# Changes to a nanobody against UPF0102 protein EEL33_02440

The target is the Bacteroidales UPF0102 protein EEL33_02440: MIKYFAMSRDTKERDRAFGIFAEDKAVEYYISQGYAIRERNWRFHHIEIDIIAQTGNVVVFVEVKGRSGRDMAAVDAVTVSKMKNMTRGADAYLKRLNGDYEYRYDIFALTGDFDDYEVEVFEDAFVSPLLR

The starting nanobody, numbered sequentially rather than by an antibody scheme: QVQLQESGGGLEQPGGSLRLSCATSGVTFDINSMGWYRQAPGKQRELVATFFRDGKKYYADFVEGRFTISRDNAKNTVYLQMNGLRPEDTAVYYCHAQVFDESLGQYVDYWGQGTQVTVSS

All structures and effects on binding are computed, so they are plausible estimates rather than measurements.

Trial 1. Phe52Pro, in the binder's CDR2, comes out far behind the starting design in the prediction. The phenyl ring lies against target Val27, Ile31 and Ile37, whereas the variant cannot be placed reliably. Proline probably gives up hydrophobic cover and may distort the backbone.

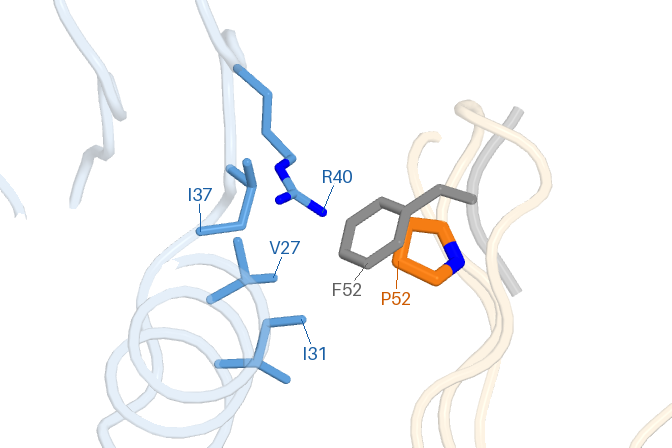
Phe52Pro near target Val27, Ile31 and Ile37, with the old side chain gray, the new one orange and target residues blue. Each close-up shows one of several predicted models, with close polar atoms joined by dashes; only those that persist from model to model count as bonds in the text.

Trial 2. Tyr107Phe, in CDR3, is expected to help and gives a new running best. Either ring rests on target Ala36, Arg38 and Gln54, so the hydroxyl appears dispensable. Elsewhere, binder Arg53 gains a salt bridge to target Glu39, and binder Tyr58 a hydrogen bond to target Glu28. Salt bridges to target Asp24 and Arg40 disappear, as does binder Phe52's contact with target Val27. This exchange does not clearly explain the gain.

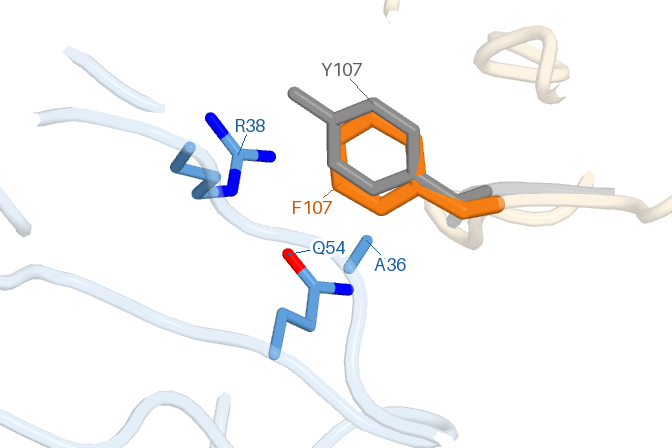
Tyr107Phe beside target Ala36, Arg38 and Gln54.

Trial 3. Phe107Leu falls far behind the running best in the prediction. Although leucine is also hydrophobic, no dependable complex emerges. The target surface at Ala36, Arg38 and Gln54 seems to prefer a broad, flat ring to a branched chain.

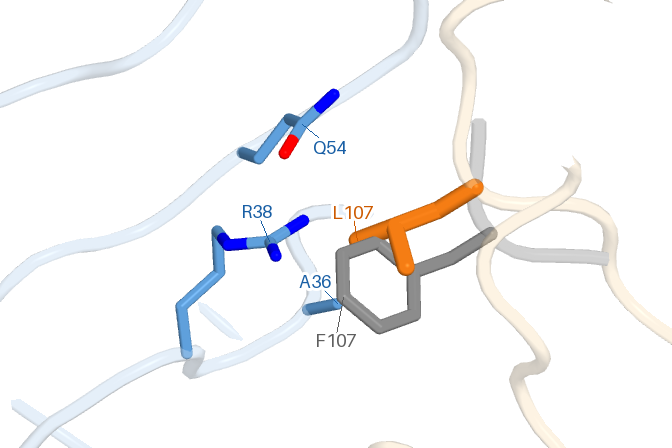
Phe107Leu with target Ala36, Arg38 and Gln54.

Trial 4. Asp54Leu in CDR2 and Phe100His in CDR3 are together expected to hurt greatly. Beforehand, binder Asp54 only grazes target Arg40, and binder Phe100 brushes target Arg38, Gln54 and Tyr101. Such light contacts hardly explain why the variant's placement becomes uncertain, though losing a negative charge near arginine may contribute.

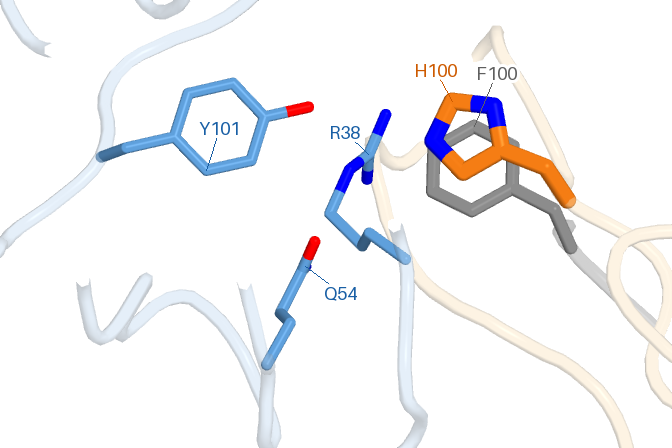
Phe100His near target Arg38, Gln54 and Tyr101.

Trial 5. Asn32Asp, Tyr58Arg and Gln106Arg, one in each CDR, come out far behind in the prediction. In the running best, binder Asn32 hydrogen-bonds to the backbone of target Ile37, binder Tyr58 bonds to target Glu28, and binder Gln106 lies against target Gly56. Adding charge at all these contacts leaves no convincing complex, but no single change can be blamed.

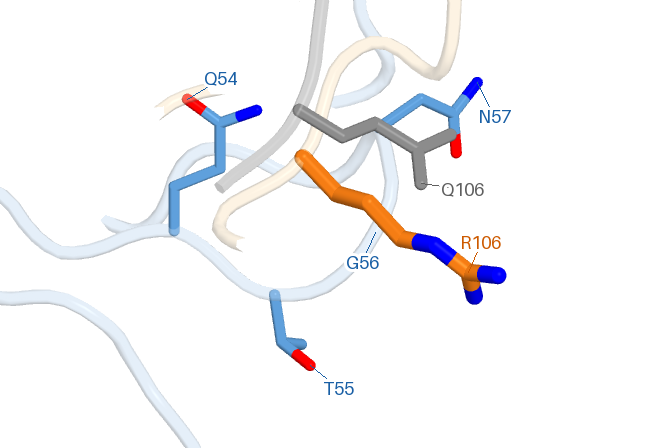
Gln106Arg, laid onto the earlier design's pose, near target Gln54, Gly56 and Asn57.

Trial 6. Phe52Leu, Lys56Arg and Lys57Thr, all in CDR2, come out ahead in the prediction and are carried forward. Leucine keeps the contact with target Ile37, arginine forms a salt bridge to target Asp24 while staying beside the like-charged target Arg40, and threonine makes no lasting contact. Binder Tyr58 shifts its hydrogen bond from target Glu28 to Arg40 and reaches target Val27, while the bridge to target Glu39 is lost. The new contacts may outweigh the losses, though the credit belongs to the set.

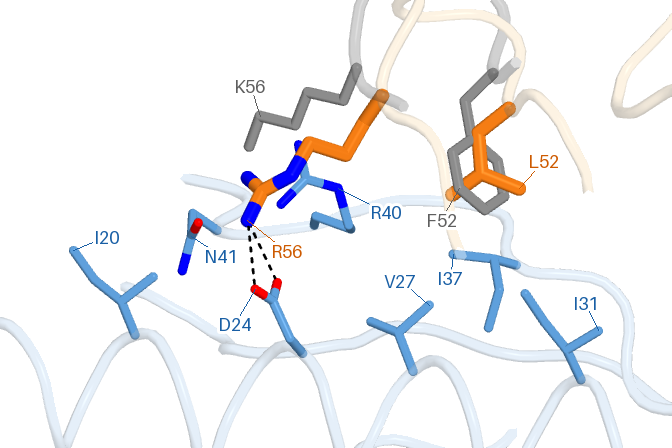
Lys56Arg and Phe52Leu with target Asp24, Val27, Ile31, Ile37 and Arg40.

Trial 7. With Asp54Gly and Tyr58Arg, the design drops far behind in the prediction. Binder Tyr58 had covered target Asp24, Val27 and Glu28 and bonded to target Arg40, which binder Asp54 lightly touched. The variant has no settled position. Despite the nearby acids, arginine may replace the ring poorly, and glycine may loosen the loop.

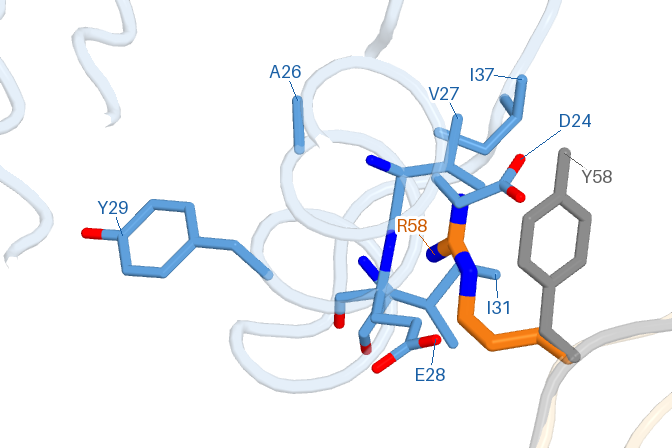
Tyr58Arg, laid onto the earlier design's pose, beside target Asp24, Val27 and Glu28.

Trial 8. Leu52Tyr with Arg56Tyr is expected to hurt badly. The old side chains supply packing against target Ile37 and a salt bridge to target Asp24, and the variant docks unreliably. Tyrosine cannot keep that bridge. Binder position 52 has already accommodated a ring, so any cost there may come from the hydroxyl.

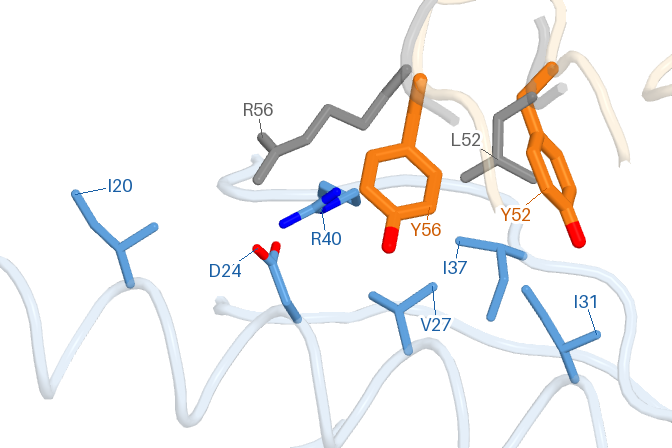
Arg56Tyr and Leu52Tyr near target Asp24, Ile37 and Arg40.

Trial 9. The CDR3 changes Phe100Trp and Gln106Phe finish far behind in the prediction. Tryptophan still only skims the target, and phenylalanine keeps the contact with target Gly56. However, target Gln54 loses its hydrogen bond to the binder's Gly105 backbone and its contact with binder Phe107, and binder Tyr58 leaves target Glu28. The larger rings may shift the binder, at a cost that new contacts with target Ile31 and Ser32 do not repay.

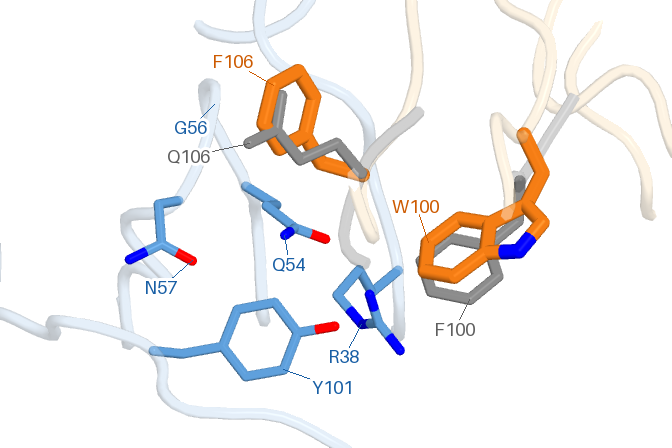
Gln106Phe and Phe100Trp with target Arg38, Gln54, Gly56 and Tyr101.

Trial 10. Thr50Lys, Tyr58His and Tyr59Pro, in CDR2, are expected to hurt severely. Binder Thr50 and Tyr59 had only brushed target Ile31 and Glu28, respectively, while binder Tyr58 was closely engaged. No trustworthy arrangement remains. A charge beside isoleucine, a smaller ring and a constrained backbone are all possible causes.

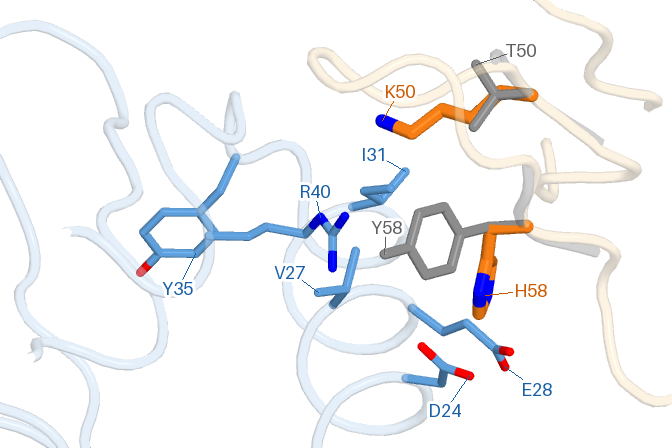
Tyr58His and Thr50Lys, laid onto the earlier design's pose, near target Asp24, Val27, Glu28 and Ile31.

Trial 11. Phe29Ser in CDR1 and Arg56Lys in CDR2 come out ahead in the prediction, and both join the running best. Neither residue at binder position 29 touches the target steadily. Lysine, like arginine, bridges to target Asp24 and lies against target Arg40. The contacts at these positions therefore leave the gain unexplained.

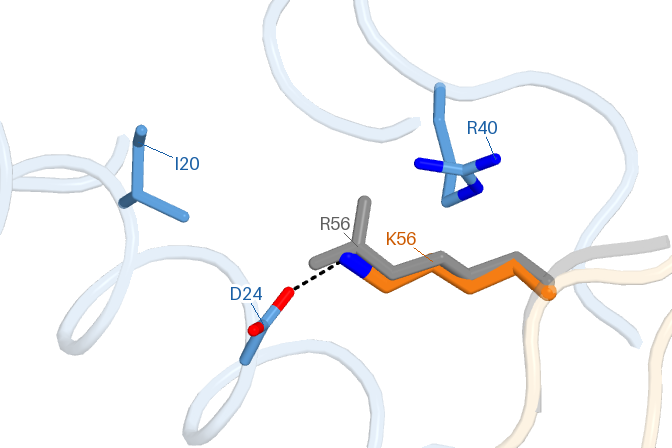
Arg56Lys beside target Ile20, Asp24 and Arg40.

Trial 12. Thr50Trp and Asp54Gln put the design far behind in the prediction. In the running best, binder Thr50 now sits against target Ile31, and binder Asp54 again forms a salt bridge with target Arg40. The variant finds no clear fit, perhaps because tryptophan crowds the first site or glutamine lacks the charge for the second.

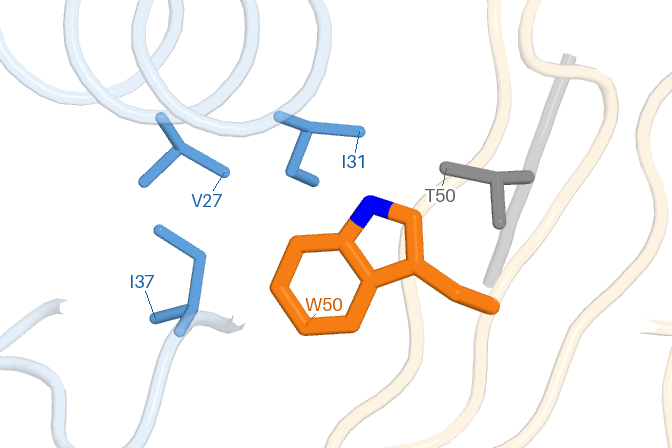
Thr50Trp near target Val27, Ile31 and Ile37.

Trial 13. Combining Tyr59Thr with Phe107Arg is expected to hurt greatly. Binder Tyr59 scarcely reaches target Glu28, but binder Phe107 covers target Ala36, Arg38 and Gln54. Trading that ring for a positive charge beside an arginine could explain the variant's uncertain placement, although the changes are not tested separately.

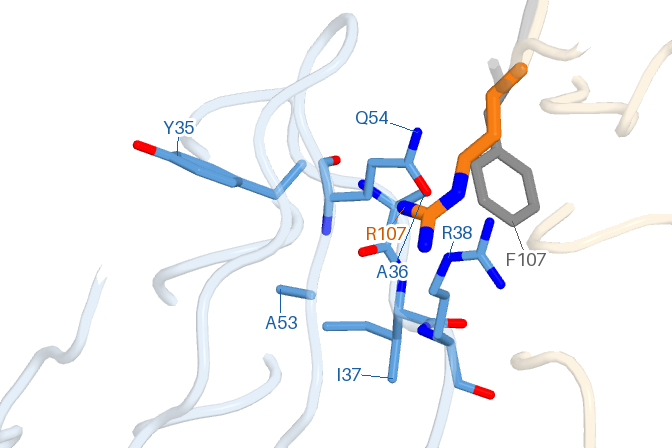
Phe107Arg, laid onto the earlier design's pose, with target Ala36, Arg38 and Gln54.

Trial 14. The prediction places Asp54Arg, Tyr58Trp and Phe107Lys, made together, far behind. Arginine reverses the charge paired with target Arg40, tryptophan enlarges the ring against the target helix, and lysine puts a charge beside target Arg38. Any of these might account for the lack of a well-defined complex.

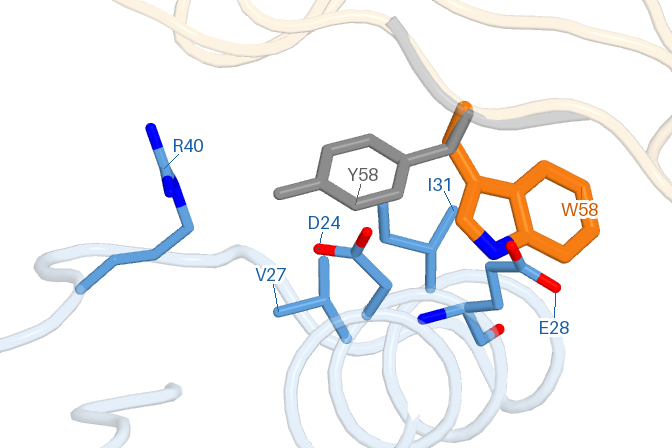
Tyr58Trp, laid onto the earlier design's pose, beside target Asp24, Val27, Glu28 and Arg40.

Trial 15. Ser33Leu in CDR1, with Phe107Tyr, is expected to hurt badly. Binder Ser33 has no stable target contact, and tyrosine occupied the patch around target Ala36 in the starting design, yet this variant cannot be positioned with confidence. Trial 2 suggests some cost from the hydroxyl, and leucine may also crowd neighboring binder loops.

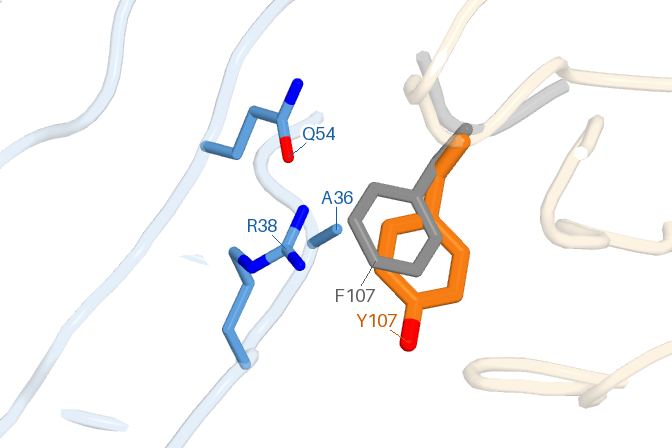
Phe107Tyr near target Ala36, Arg38 and Gln54.

Trial 16. Tyr58Val, with Gln98Tyr and Gln106Asp in CDR3, comes out far behind in the prediction. Binder Gln98 had rested on target Ala36, and binder Gln106 on target Gly56 and Asn57. The variant's orientation is unresolved. Valine cannot supply tyrosine's hydrogen bond to target Arg40, but the added bulk and charge in CDR3 may matter too.

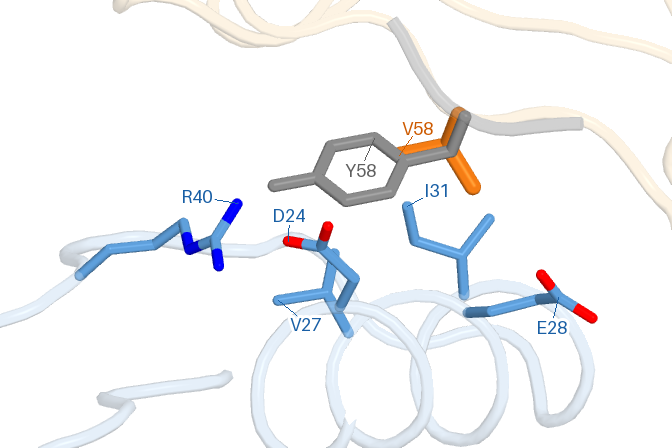
Tyr58Val with target Asp24, Val27, Glu28 and Arg40.

The best design overall comes from trial 11 and carries Phe29Ser, Phe52Leu, Lys57Thr and Tyr107Phe. It comes out far ahead of the start in the prediction, with a confidently modelled interface: QVQLQESGGGLEQPGGSLRLSCATSGVTSDINSMGWYRQAPGKQRELVATFLRDGKTYYADFVEGRFTISRDNAKNTVYLQMNGLRPEDTAVYYCHAQVFDESLGQFVDYWGQGTQVTVSS

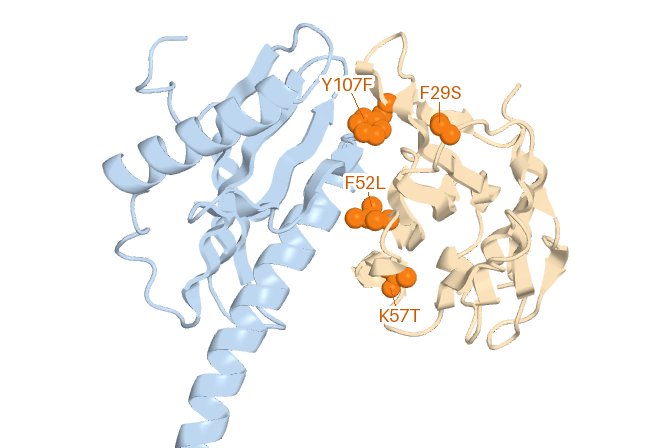
The final complex, with the target pale blue, the binder pale orange and side chains that differ from the start as orange spheres.

Against this target, the predictions favor a pair of aromatic anchors: phenylalanine at binder position 107, over target Ala36, Arg38 and Gln54, and tyrosine at binder position 58, lying along target Asp24, Val27 and Glu28 and bonding to Arg40. They also favor complementary charges, with binder Asp54, Lys56 and Asp61 facing target Arg40, Asp24 and Lys25, respectively.

Moderately sized binder side chains, Leu47, Thr50 and Leu52, cover target Ile31 and Ile37. Hydrogen bonds join binder Asn32 to the target's Ile37 backbone, and the binder's Gly105 backbone to target Gln54 and Tyr101. Binder Leu47, Asp61 and Gly105 are never varied, so their importance is inferred from contacts alone.

The predictions most clearly disfavor proline at binder position 52 and leucine at 107. With less certainty, because these changes come only in combinations, they also argue against replacing binder Tyr58, Asp54 or Gln106, adding bulk or charge at position 50, and placing a positive charge at 107.